# Side-chain requirements of a nanobody interface with a yeast protein

A glutamate on one of the target's helices stood out in the modelled binding site, where a lysine and a cluster of hydrophobic side chains from the starting nanobody converged on it. The target was a ribosomal protein/NADH dehydrogenase domain-containing protein from Saccharomycetales, and the sequence used may represent a single domain.

Target sequence: MSTKLVLSKSLRELRFFFSQTGSESAAVKSFLNKEYKTIKDSNPHLPVLIRECSNISPALIMRFEKGVEVKKSLDKLTEEEISSVLTKAIN

Starting nanobody (VHH): QLQLVESGGGLVQAGGSMRLSCAASGFTDDTIVGWHRQAPGKQRELVAKILYDYIKYDDSVKGRFTISRDNTKNTVYLQMNSLKVEDTAVYYCAALDLSYFPPRSYWGQGTQVTVSS

Residues were numbered sequentially along each chain, without an antibody numbering scheme. The glutamate, target E81, shared the helical part of the site with E80, S84, V85 and K88, which mainly faced the binder's CDR2. Target strand residues A59, K71, K72 and S73 and loop residues K76 and L77 mainly faced CDR3, although K72 paired with D30 of CDR1. All structures were computed, and every change in binding described here was a prediction rather than a measurement. Each step was made on the current lead, the best design up to that point.

## CDR3 and the surroundings of target E81

The first step, P103L in CDR3, gave a poorer predicted binder than the starting design. Proline had rested against target S73, whereas the leucine variant could not be placed reliably on the target. Proline restricts the backbone, so it may have helped to shape the loop as well as supplying a contact.

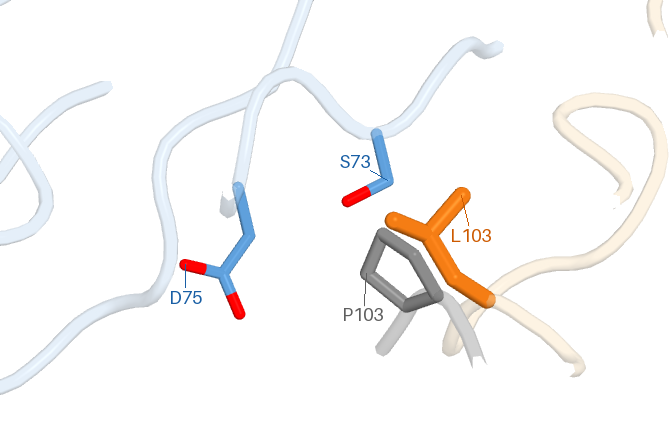
P103L beside target S73 and D75, with the old side chain in gray, the new one in orange and target residues in blue. Dashes in these pictures mark polar contacts in a single prediction; only those that persist from model to model count as bonds in the text.

L98I, also in CDR3, was predicted to bind more tightly and became the current lead. Leucine had contacted target L77. Isoleucine kept that contact, added packing against target S73 and formed a backbone-to-backbone hydrogen bond with it, while binder D30 gained packing against target K72. Side chains that branch at the β-carbon favor an extended backbone, which may have helped this segment align with the target strand.

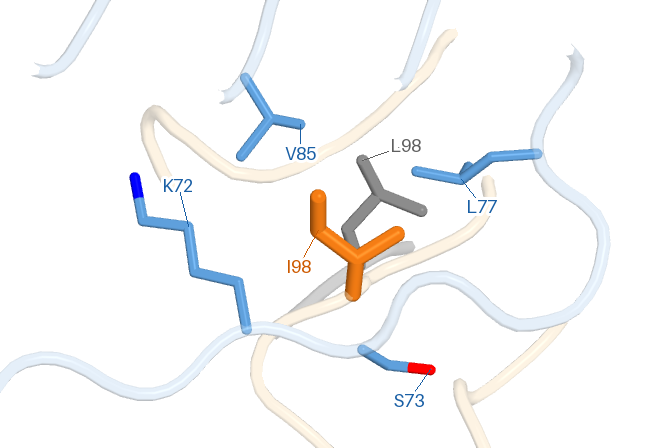
L98I with target K72, S73, L77 and V85.

In CDR2, K49T was computed to be unfavorable. The lysine had lain against target E81 and formed a salt bridge with it, but threonine only grazed that residue. A short, neutral side chain probably lacked both the reach and the charge to engage the carboxylate, and K49 was retained.

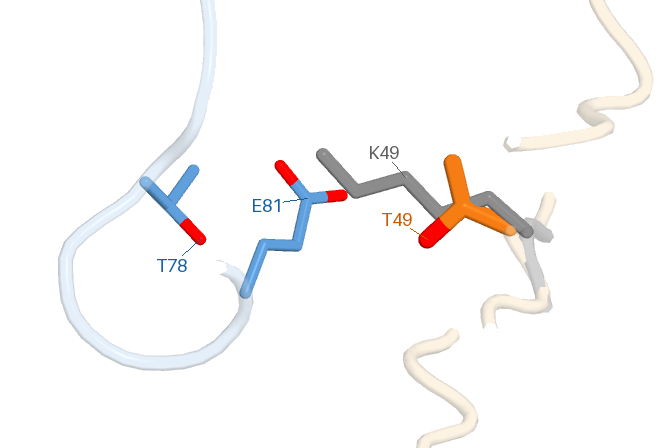
K49T with target T78 and E81.

The paired edits L51N/I98M produced a much poorer predicted binder. In the current lead, L51 of CDR2 had packed against target E81, and I98 had engaged target S73 and L77. No dependable binding arrangement emerged for the variant. Asparagine reduced the nonpolar surface at one position and methionine removed the β-branch at the other, but neither edit was tested alone, so the loss could not be assigned to either.

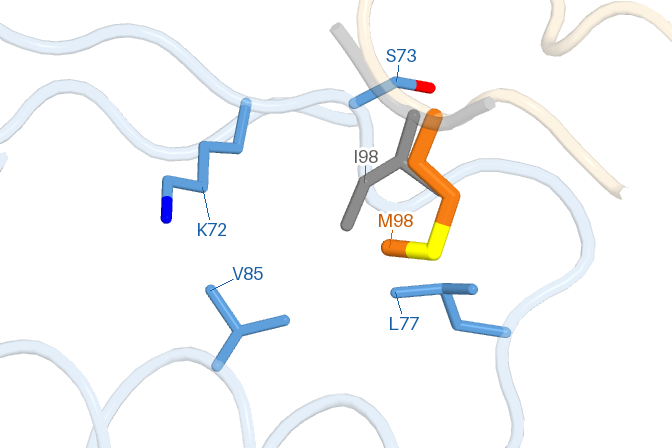
I98M with target K72, S73, L77 and V85, the variant superimposed on the earlier design's pose.

## Contacts with the target strands

With D30R in CDR1, the nanobody was predicted to bind much more weakly. Aspartate had packed against target K72 and formed a salt bridge with it, and the arginine variant's position on the target was uncertain. Reversing the charge would remove that attraction and bring a larger, positive group toward target K71 and K72, a plausible source of the penalty.

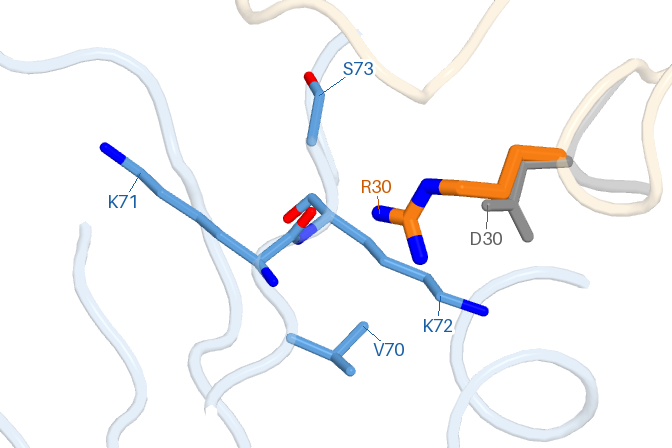
D30R with target V70, K71, K72 and S73, the variant superimposed on the earlier design's pose.

F101E in CDR3 was computed to be strongly unfavorable. The phenylalanine had covered target K71, K72 and S73, and no well-defined complex was obtained with glutamate. Although nearby lysines might seem to invite an acid, their side chains are largely hydrocarbon. The result suggested that this position was better served by nonpolar packing than by a complementary charge.

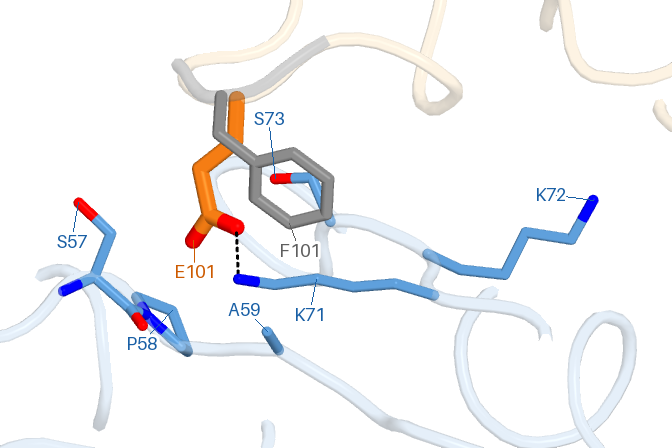
F101E with target S57, P58, A59, K71, K72 and S73.

## Aromatic positions facing the helical surface and the strands

Y52N in CDR2 made a far poorer predicted binder. Tyrosine had lain across target S84, V85 and K88, whereas the asparagine variant had no trustworthy placement. The small amide could still form hydrogen bonds, but presumably could not span successive helical turns as the ring had.

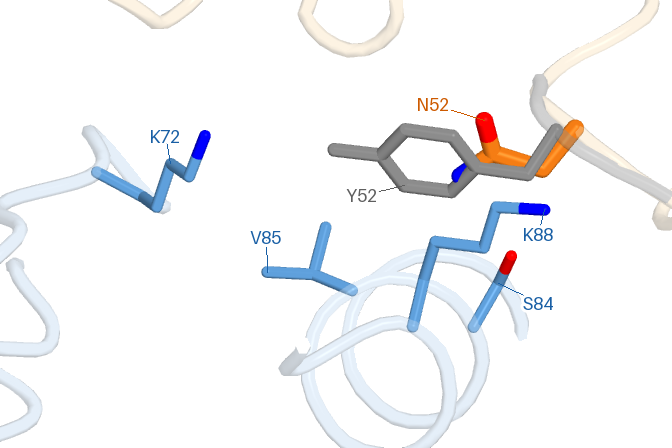
Y52N with target K72, S84, V85 and K88.

Y52W, at the same position, was predicted to bind much more weakly than the current lead. The tyrosine contacts with target S84, V85 and K88 again gave way to an uncertain complex. Aromatic character alone was apparently insufficient, perhaps because the indole was too bulky or lacked the tyrosine hydroxyl.

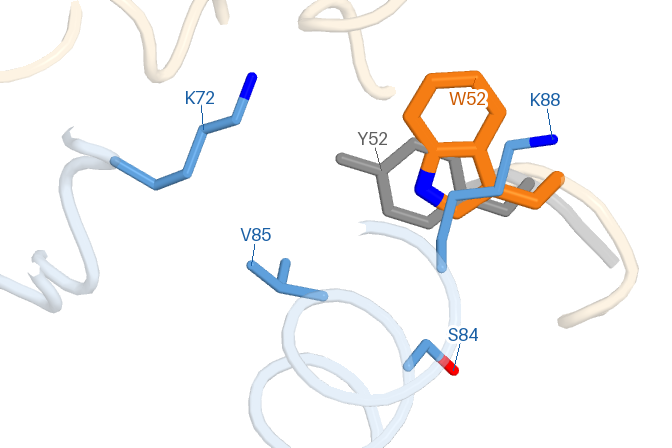
Y52W with target K72, S84, V85 and K88.

The next edit, Y52L, was computed to be highly unfavorable as well. The model offered no reliable view of how leucine would meet the helical patch that tyrosine had covered. With polar, larger aromatic and aliphatic replacements all disfavored, the position appeared to depend on tyrosine's particular shape, its hydroxyl, or both.

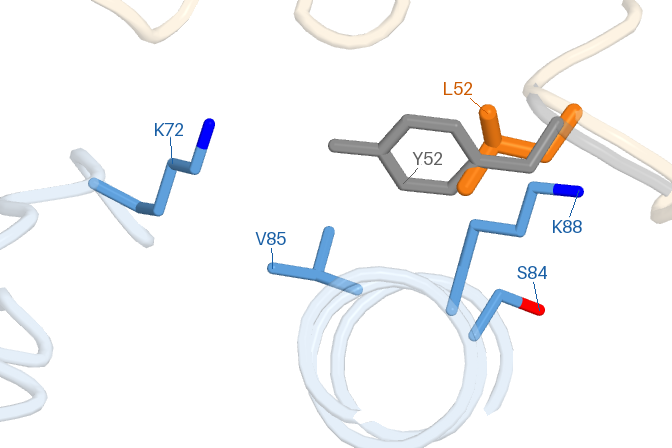
Y52L with target K72, S84, V85 and K88.

Further along CDR2, Y54K yielded a much poorer predicted binder. The tyrosine had packed against target E80 and E81, and although lysine complemented their charge, the variant could not be positioned with confidence. A flat ring lying on the glutamates' methylene groups may have been worth more than a flexible, solvent-exposed charge.

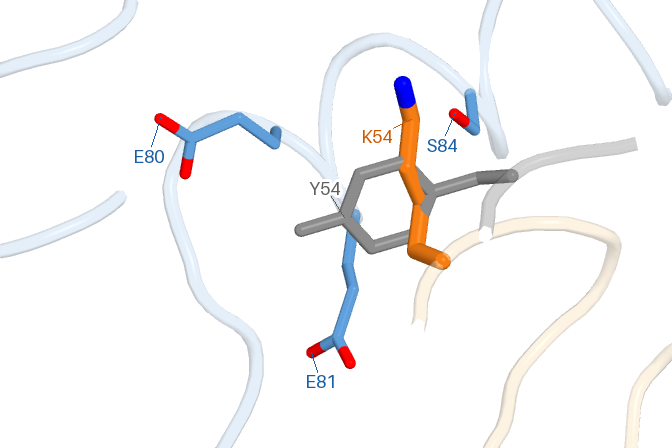
Y54K with target E80, E81 and S84.

The paired edits Y54F/F101I produced a better predicted binder, and both were carried forward. Binder F54 contacted target E80 and E81 as tyrosine had, so that packing did not require the hydroxyl. In CDR3, I101 kept the contacts with target K72 and S73 and exchanged K71 for A59, a reasonable partner for a branched aliphatic group. Both positions thus retained nonpolar packing, but the gain could be credited only to the pair.

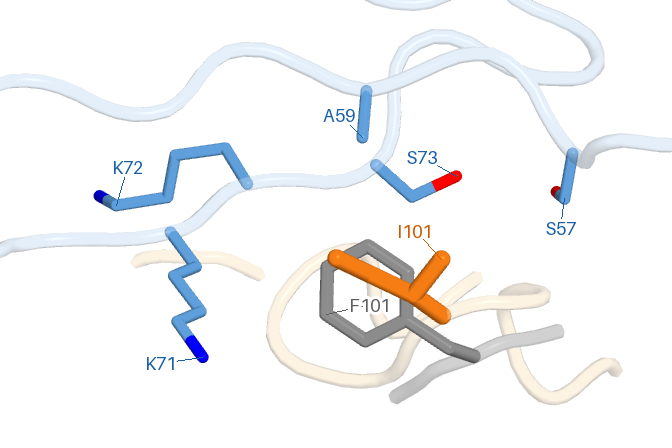
F101I with target S57, A59, K71, K72 and S73.

## CDR1 and its charged neighbors

The D30E variant was predicted to bind more weakly. Glutamate preserved both the packing and the salt bridge that aspartate had made with target K72, so the contacts did not explain the difference. One possibility was that the longer, more flexible side chain cost more to hold in place.

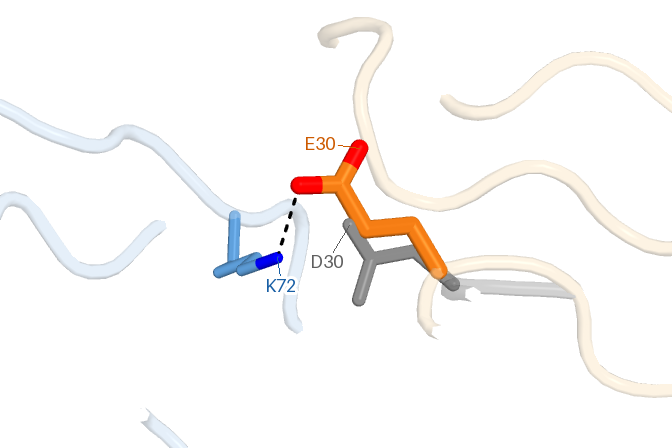
D30E with target K72.

I32R was predicted to bind much more tightly and became the current lead. Isoleucine, which had touched target E81 in the starting design, by this stage lay against target L77. Arginine instead packed along target E81, formed a salt bridge with it and donated a hydrogen bond to the backbone of target K76. Its length and its guanidinium group probably allowed one side chain to engage helix and loop together, adding a positive partner for the glutamate alongside binder K49.

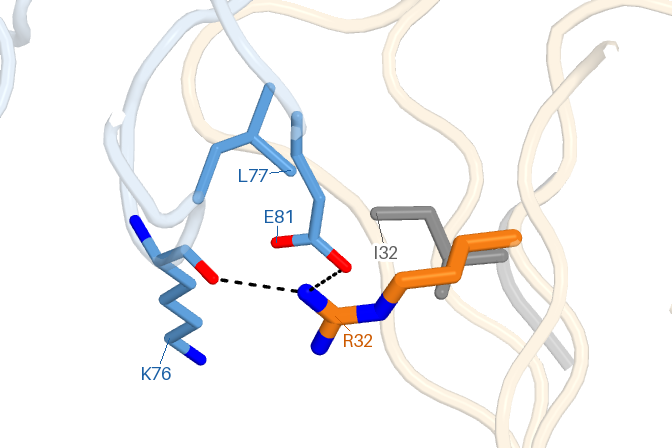
I32R with target K76, L77 and E81.

D29T left predicted binding essentially unchanged and was not adopted. In the current lead, the aspartate formed a salt bridge with target K88, whereas threonine made no persistent contact. That ion pair seemed to contribute little, as often happens when water can readily solvate both charges.

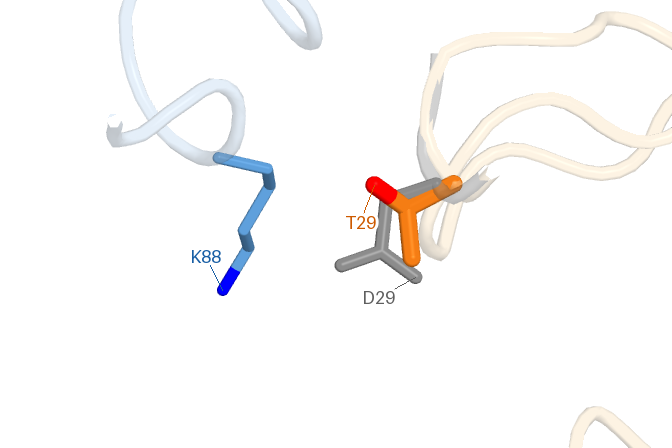
D29T with target K88.

## CDR2 and CDR3 at the rim of the site

In CDR2, D53N was computed to be about neutral, and the current lead was kept. Aspartate had only brushed target S84, and asparagine had no lasting contact with the target. With so little interaction in either form, the charge at this position probably mattered little.

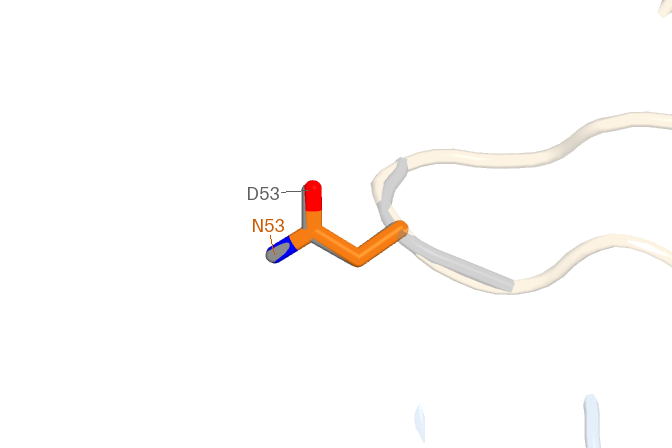
D53N, with no target residue near enough to be drawn.

P102N in CDR3 gave a far poorer predicted binder. Proline had made only glancing contact with target S57 and D75. Asparagine gained a hydrogen bond to target S57, but the neighboring binder residue I101 lost its packing against target A59, K72 and S73. The proline's value therefore seemed to lie in holding the loop so that its neighbor could pack, a role for which the new hydrogen bond did not compensate.

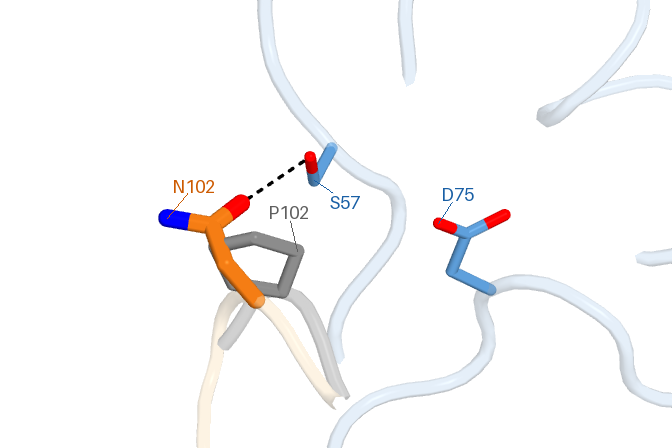
P102N with target S57 and D75.

With S99R, also in CDR3, predicted binding was about the same, and the edit was not carried forward. Serine and arginine alike scarcely reached target K71. The added bulk and positive charge were presumably accommodated in solvent.

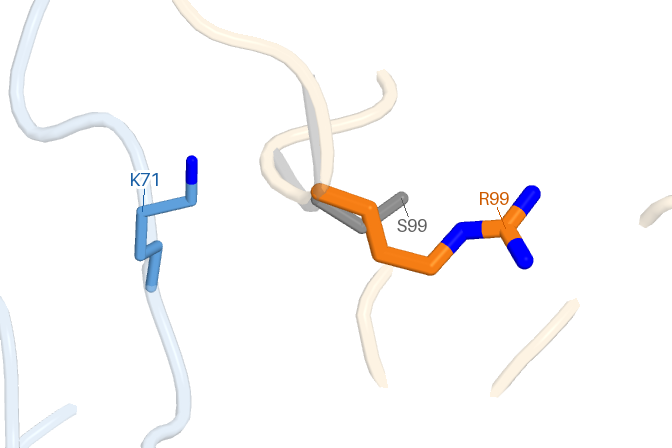
S99R with target K71.

## The interface as a whole

The best design overall combined I32R/Y54F/L98I/F101I. It was predicted to bind much more tightly than the starting nanobody, and its interface was modelled with confidence.

Final nanobody: QLQLVESGGGLVQAGGSMRLSCAASGFTDDTRVGWHRQAPGKQRELVAKILYDFIKYDDSVKGRFTISRDNTKNTVYLQMNSLKVEDTAVYYCAALDISYIPPRSYWGQGTQVTVSS

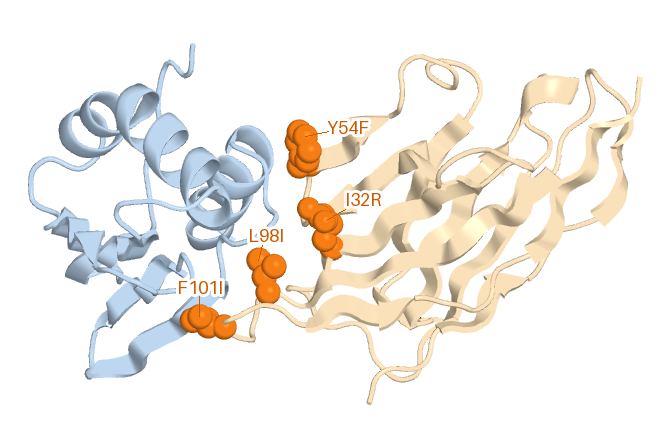
The whole final complex, with the target in pale blue, the binder in pale orange and side chains that differ from the start as orange spheres.

On the helical surface, the predictions favored long, positive side chains directed at target E81: lysine at binder position 49 and arginine at 32, the latter also reaching the backbone of target K76. They favored tyrosine at binder position 52 against target S84, V85 and K88, and an aromatic ring at 54 over target E80 and E81. Binder L51 and L96 added packing against target E81 and K76, respectively, although their individual importance was not established.

Along the strands, the predictions favored aspartate at binder position 30 opposite target K72, isoleucine at 98 beside target S73 and L77, and a hydrophobic side chain at 101. Prolines were preferred at binder positions 102 and 103, probably for their effect on the shape of CDR3. Binder positions 29, 53 and 99 each tolerated the one replacement tried.

The computed results argued against replacing binder Y52 or either proline, shortening and neutralizing K49, and lengthening D30 or reversing its charge. They also argued against exchanging the packing residues at binder positions 54 and 101 for charged ones merely because the target carried an opposite charge nearby. Added charge was favored where the modelled side chain could pair with its partner and pack against it as well.